A glutamate on one of the target's strands sat in the middle of this site, with several nanobody side chains gathered around its carboxylate. The target was a DUF3870 domain-containing protein from Sporomusaceae, and the binder was a 120-residue nanobody (VHH). All structures here, and every gain, loss or lack of change, were estimated by computation rather than measured.

Target sequence: MDRTFQEHMVLFSGYAKLPIGITANEIYKVVGIVVLVNVNTGEIVEADCTLATKLARRHIADALTGYNLNQGMEDLVHLIDRIYQGGAKKSLITTIRIIYDKYRNYREENHMHSSG

Starting nanobody: QVQLQESGGGLVQAGGSLRLSCAASGSIFIIFSMGWYRQAPGKEREQVAGIRNTGITYYADSVKGRFTISRDNDTVYLQMNSLKPEDTAVYYCAAIARSALTYSPANQYWGQGTQVTVSS

Predicted complex (target, then binder):
């Protein structure tokens, strides 16, 4: 009997401060990333972020979508570093590291199905 | 929306090779990644290999050095060398894609599966 693999979609998010550097009394702005991950495979199925324009949001989402977090994050960080040359680059990379750490912690806490 | 058709499965002796193919078709779409997954009876489905539209690849530790994934447009291939009885499973093609015509969320699409049997 065929058995369909049941998808387990878990949402991970991260936020980091965006450098705005003007006055001491400014409210800090943040950049956020949200990813929907199939935790059985490690793949990002959908992504979004809080950049201001649709073009920028789509560009970052497309770069994240389909990435397998089980391979680590360095290839993803290198991709973002290359394709996004805006003021939010460092914040985006920091946010990706936060998301990766949350994913790894989730996997370790729920590690009943994968061991290397 | 996206239809995936696998081919290339079959019976092979241990140490042998097989090449799987998977063609994506359907409405206009952006394919972010394609990959191969396998499921043996009584086991959970695991990702064997994946390739992103950027060329970045992923391999499960159990197949590294023996399996090679490649992609030509909307067709993905899995070259499986040095096959072992433990590689016996139903192999599924999958893609993460979204419509190119709409601002729809991406989704994961699956093929029907193809049986690979490795005899000792």

Numbering is sequential along each chain, with no antibody scheme applied. The glutamate was the target's Glu43, contacted by the binder's framework residues Tyr37 and Gln47 and by Ile96 and Gln108 of CDR3. CDR1 and CDR2 lay against the end of a target helix and the following loop, from Asp62 to Asn70.

## Mutant 1: position 58

The swap p.Tyr58Asn was predicted to be deleterious. In the starting design, this CDR2 tyrosine rested against the target's Asn68 and Asn70, whereas the mutant could not be docked with confidence. Asparagine is shorter and lacks the broad ring face, so it may have left those residues uncovered. The starting design remained the running best.

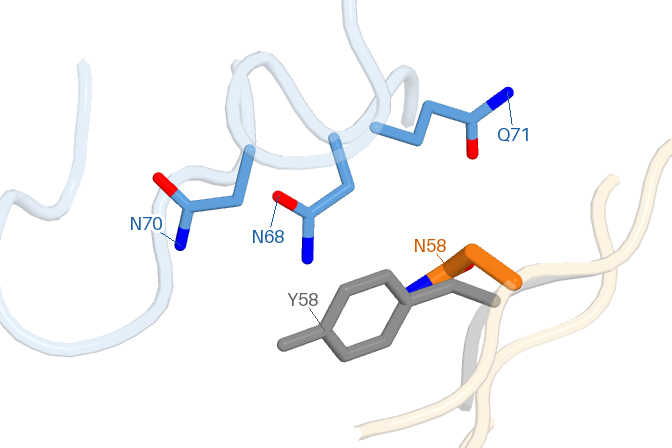
The p.Tyr58Asn swap near the target's Asn68, Asn70 and Gln71, with the old side chain in gray, the new one in orange and target residues in blue. In every panel, a dashed line is a polar contact in that particular model; the text goes by what most predictions agree on, which may be fewer bonds.

## Mutant 2: position 108

With p.Gln108Tyr, the nanobody was expected to be a much stronger binder. The CDR3 glutamine had hydrogen-bonded to the target's Asn38 and Glu43. Tyrosine kept those bonds, added one to Thr41, and packed against Met9, Glu43 and Val45. Elsewhere, the binder's Tyr37 settled against target Glu43 and its Thr54 against Leu79, while its Ile96 lost touch with Val45.

The likely advantage was that tyrosine served both halves of a mixed patch, offering a ring to the greasy side chains and a hydroxyl to the polar ones. This mutant became the running best.

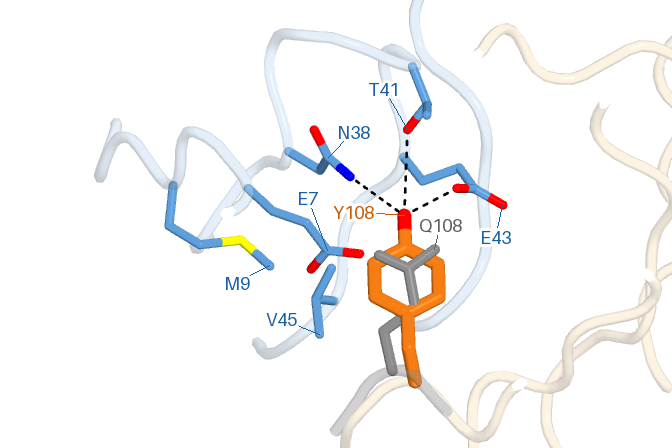
Position 108 in p.Gln108Tyr, with the target's Met9, Asn38, Thr41, Glu43 and Val45.

## Mutant 3: position 33

A weaker binder was expected from p.Ser33Phe. The CDR1 serine only grazed the target's Gly66, and phenylalanine did no more. The pose shifted, however. The binder's Ile96 gained contact with target Thr65, but Phe32 came off Thr65, Arg52 came off Gly66, and Gln47 lost its hydrogen bond to Glu43. The ring seemed to displace its neighbors without finding a partner, so serine stayed.

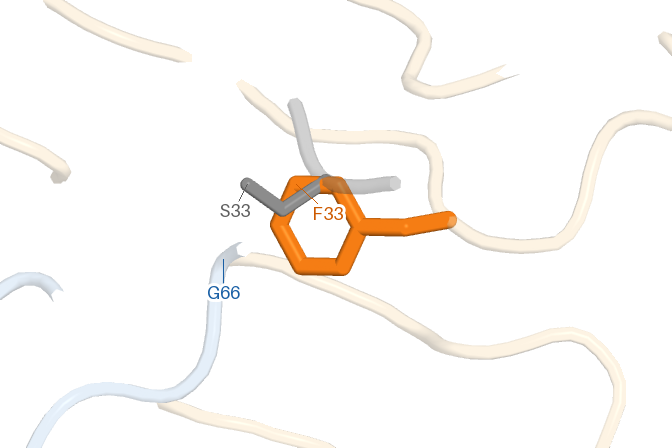
The p.Ser33Phe swap beside the target's Gly66.

## Mutant 4: position 106

The CDR3 swap p.Ala106Trp was predicted to be strongly deleterious. Alanine had sat at the edge of contact with the target's Val45 and Thr65. Tryptophan packed against Glu46 and Thr65, but the salt bridge between binder Arg98 and target Asp62 disappeared. Making room for the indole may have cost more than its packing returned, and alanine was kept.

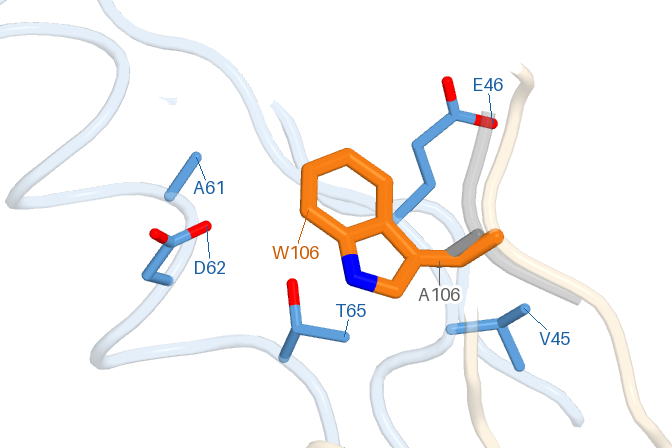
Position 106 in p.Ala106Trp, with the target's Val45, Glu46, Asp62 and Thr65.

## Mutant 5: position 56

The p.Ile56Asp mutant was expected to be a far weaker binder. Isoleucine in CDR2 had leaned on the target's helical Asp75, and no reliable pose emerged with aspartate. A plausible cause was repulsion between neighboring carboxylates, compounded by the loss of nonpolar surface. The running best was unchanged.

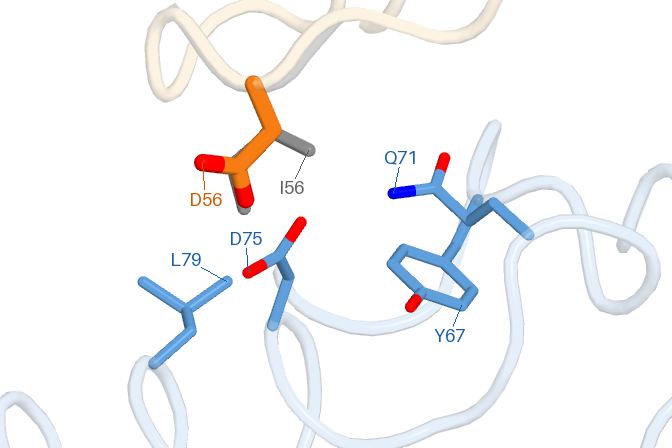
The p.Ile56Asp variant laid onto the earlier design's pose, near the target's Tyr67, Gln71, Asp75 and Leu79.

## Mutant 6: position 108

Introducing p.Tyr108Trp was predicted to be highly deleterious. Tryptophan still packed on the target's Glu43 and Val45 and reached Phe5, but it lost Met9 and the hydrogen bonds to Asn38, Thr41 and Glu43. A new hydrogen bond from binder Glu44 to target His8 did not compensate. The indole NH sits quite differently from a tyrosine hydroxyl and probably could not serve the same partners. Tyrosine stayed.

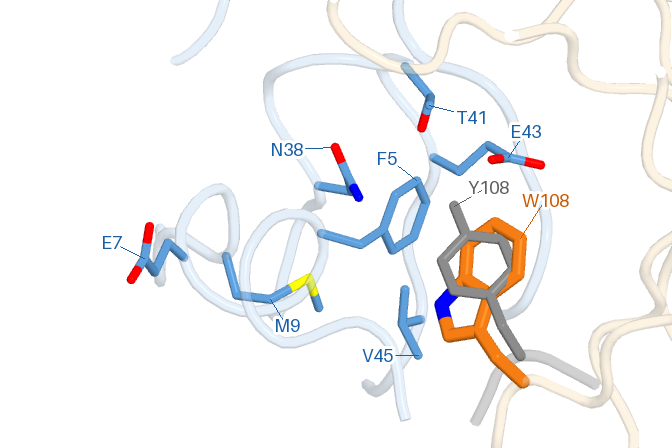
The p.Tyr108Trp swap among the target's Phe5, Met9, Asn38, Thr41, Glu43 and Val45.

## Mutant 7: position 108

A much weaker binder was expected from p.Tyr108Lys, which was not carried forward. In principle, lysine could have paired with the target's Glu43, but the complex had no trustworthy pose. Opposite charge on a flexible chain was apparently a poor substitute for tyrosine's packing and hydrogen bonds.

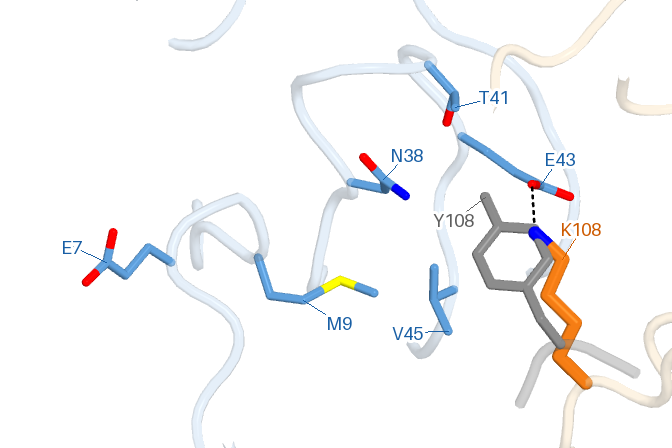
Position 108 in p.Tyr108Lys, with the target's Met9, Asn38, Glu43 and Val45.

## Mutant 8: position 108

The prediction for p.Tyr108Pro was severely deleterious. The binder's placement was uncertain, so no new contacts could be read. Proline has neither the reach nor the polar tip to engage the target's Asn38 and Glu43 as tyrosine did, and it may also have bent the base of CDR3. The running best stood.

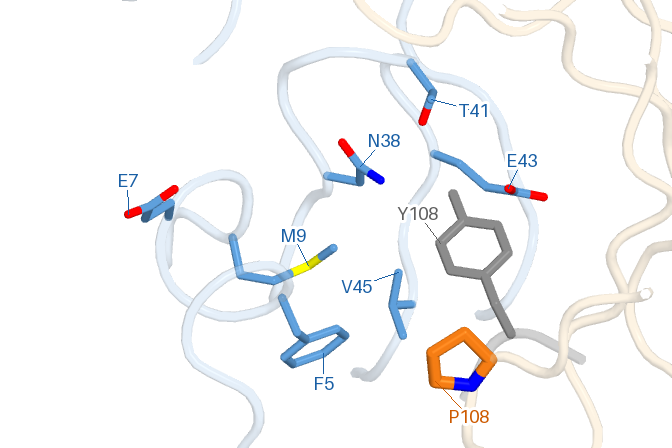
The p.Tyr108Pro swap near the target's Phe5, Met9, Asn38, Glu43 and Val45.

## Mutant 9: position 107

Next door in CDR3, p.Asn107Tyr was predicted to be neutral. Asparagine had only brushed the target's Val45, while tyrosine lay against Met1. Chain ends are often mobile, which might explain why that contact brought no clear benefit. Asparagine was retained.

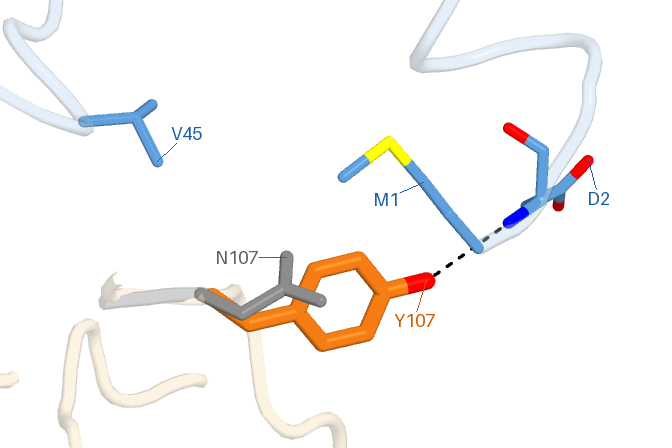
Position 107 in p.Asn107Tyr, with the target's Met1, Asp2 and Val45.

## Mutant 10: position 52

The p.Arg52Lys mutant was expected to be a stronger binder. The CDR2 arginine had hydrogen-bonded to the backbone of the target's Ala63 and Thr65 and packed on Gly66 and Tyr67. Lysine kept those bonds, added one to the backbone of Asp62, and packed on Ala63 and Tyr67. The binder's Ile56 also gained contact with target Tyr67, and its Ile96 returned to Val45.

Backbone carbonyls at the end of a helix often lack partners, and lysine's compact ammonium group probably fitted among them better than arginine's flat guanidinium. This became the running best, carrying Lys52 and Tyr108. In its model, Tyr108 packed on the target's Phe5, Met9, Asn38, Glu43 and Val45, and hydrogen-bonded to Asn38 and Glu43.

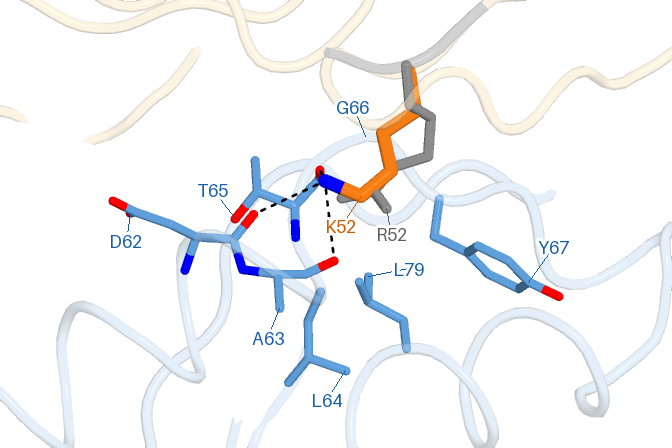
The p.Arg52Lys swap beside the target's Asp62, Ala63, Thr65, Gly66 and Tyr67.

## Mutant 11: position 108

The swap p.Tyr108Glu was predicted to be strongly deleterious. Glutamate held on to the target's Asn38, but it gave up the hydrophobic contacts and put a negative charge close to Glu43. The binder's Tyr37 lost its packing on Glu43, and Gln47 lost both its hydrogen bond there and its contact with Thr41. New contacts from binder Ser33 to target Glu43 and from Tyr58 to Gln71 were not enough. Repulsion likely added to the cost of losing the ring, and the swap was dropped.

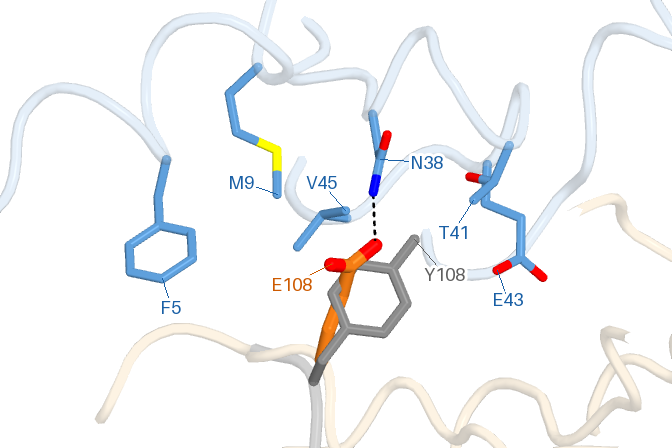
Position 108 in p.Tyr108Glu, with the target's Phe5, Met9, Asn38, Glu43 and Val45.

## Mutant 12: position 108

With p.Tyr108Phe, the design was expected to be a far weaker binder. The ring still packed against the target's Phe5, Glu43 and Val45, but the hydrogen bonds were gone, along with the packing on Met9 and Asn38. Because these side chains differ only by the hydroxyl, this was the clearest evidence that the group mattered, presumably both for bonding and for seating the ring. Tyrosine was kept.

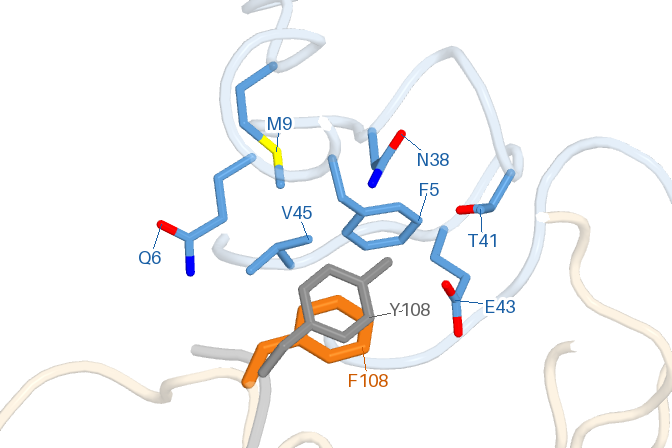
The p.Tyr108Phe swap among the target's Phe5, Met9, Asn38, Glu43 and Val45.

## Mutant 13: position 108

A highly deleterious effect was predicted for p.Tyr108His. Histidine retained the packing on the target's Phe5 and a hydrogen bond to Glu43, but no longer engaged Met9, Asn38 or Val45. The binder's Lys52 also moved its packing from target Ala63 to Gly66. Although aromatic and polar, histidine was probably too short to span the patch, and the running best held.

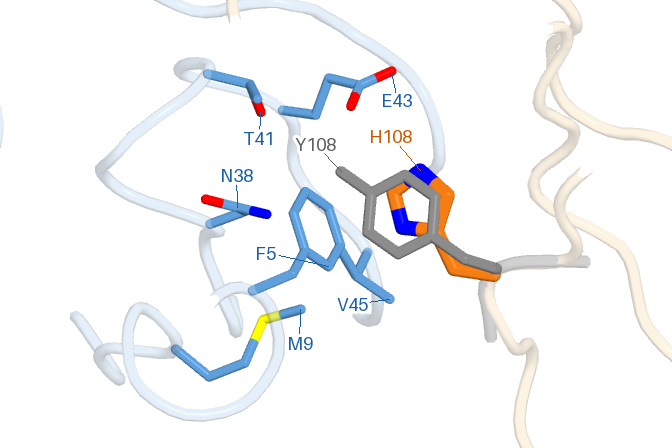
Position 108 in p.Tyr108His, with the target's Phe5, Met9, Asn38, Glu43 and Val45.

## Mutant 14: position 32

In CDR1, p.Phe32Asn was predicted to be essentially neutral. Phenylalanine had packed on the target's Asp62 and Thr65. Asparagine kept the Thr65 contact and hydrogen-bonded to both the side chain and the backbone of Asp62, while binder Lys52 again traded Ala63 for Gly66. Polar bonds appeared to balance the lost ring packing, and phenylalanine remained.

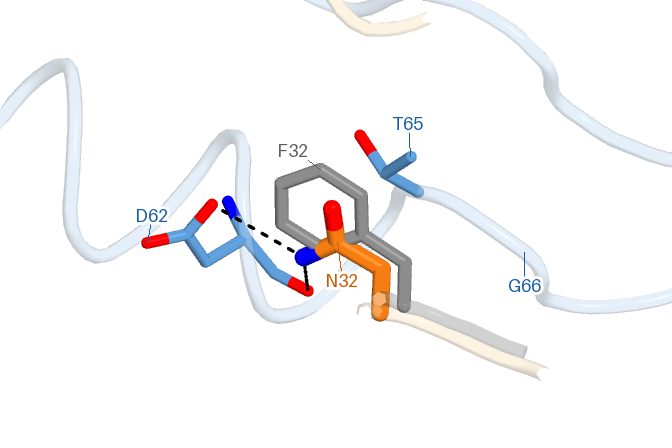
The p.Phe32Asn swap beside the target's Asp62, Thr65 and Gly66.

## Mutant 15: position 108

The p.Tyr108Ile mutant was expected to be a much weaker binder. Of tyrosine's partners on the target, isoleucine kept only Phe5, and a new contact between binder Trp110 and target Met1 did not make up the difference. A short, branched hydrocarbon could not hydrogen-bond to Asn38 or Glu43 and seemed to leave much of the patch unfilled. It was not adopted.

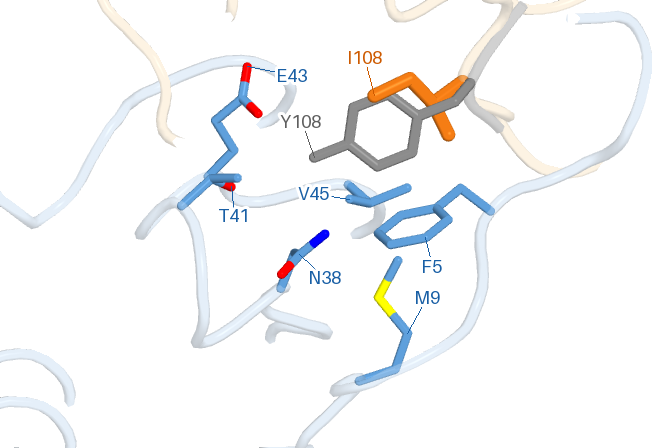
Position 108 in p.Tyr108Ile, with the target's Phe5, Met9, Asn38, Glu43 and Val45.

## Mutant 16: position 56

The effect of p.Ile56Met was predicted to be about neutral. Methionine packed on the target's Tyr67 and Asp75 just as isoleucine had, with binder Lys52 shifting from Ala63 to Gly66. Set beside the aspartate result, this suggested that being uncharged and hydrophobic mattered more here than exact shape. Isoleucine stayed.

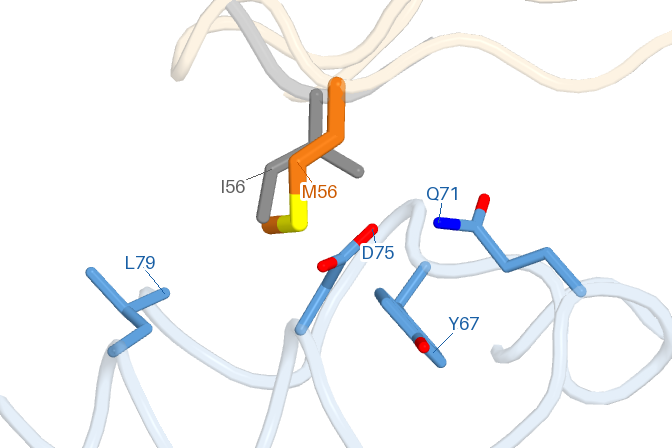
The p.Ile56Met swap near the target's Tyr67, Gln71, Asp75 and Leu79.

## The overall best design

The best design was p.Arg52Lys + p.Gln108Tyr. It had a confidently modelled interface and was expected to be a much stronger binder than the starting nanobody.

Final nanobody: QVQLQESGGGLVQAGGSLRLSCAASGSIFIIFSMGWYRQAPGKEREQVAGIKNTGITYYADSVKGRFTISRDNDTVYLQMNSLKPEDTAVYYCAAIARSALTYSPANYYWGQGTQVTVSS

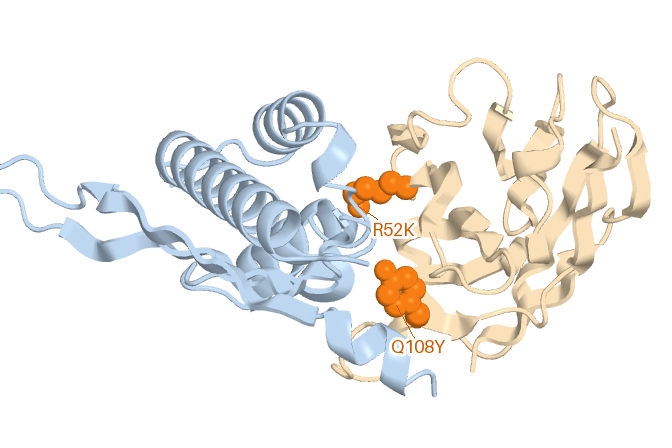
The whole final complex, with the target in pale blue, the binder in pale orange, and binder Lys52 and Tyr108 as orange spheres.

## What this target wanted

Above all, the predictions favored tyrosine at binder position 108, where it covered the target's Phe5, Met9 and Val45 while hydrogen-bonding to Asn38 and Glu43. No alternative tried there matched that combination of ring, reach and hydroxyl. At position 52, they favored lysine over arginine against the target's Asp62, Ala63 and Thr65 backbone.

In supporting roles, the models preferred a hydrophobic residue at binder position 56 and tyrosine over asparagine at 58, while positions 32 and 107 each tolerated a swap. The binder's Tyr37, Gln47 and Ile96 around target Glu43, and its Arg98 paired with Asp62, also lined the interface but were never varied. The things to avoid, by these predictions, were acidic side chains facing the target's Glu43 or Asp75, and bulky rings at binder positions 33 and 106, where added size came with lost contacts elsewhere.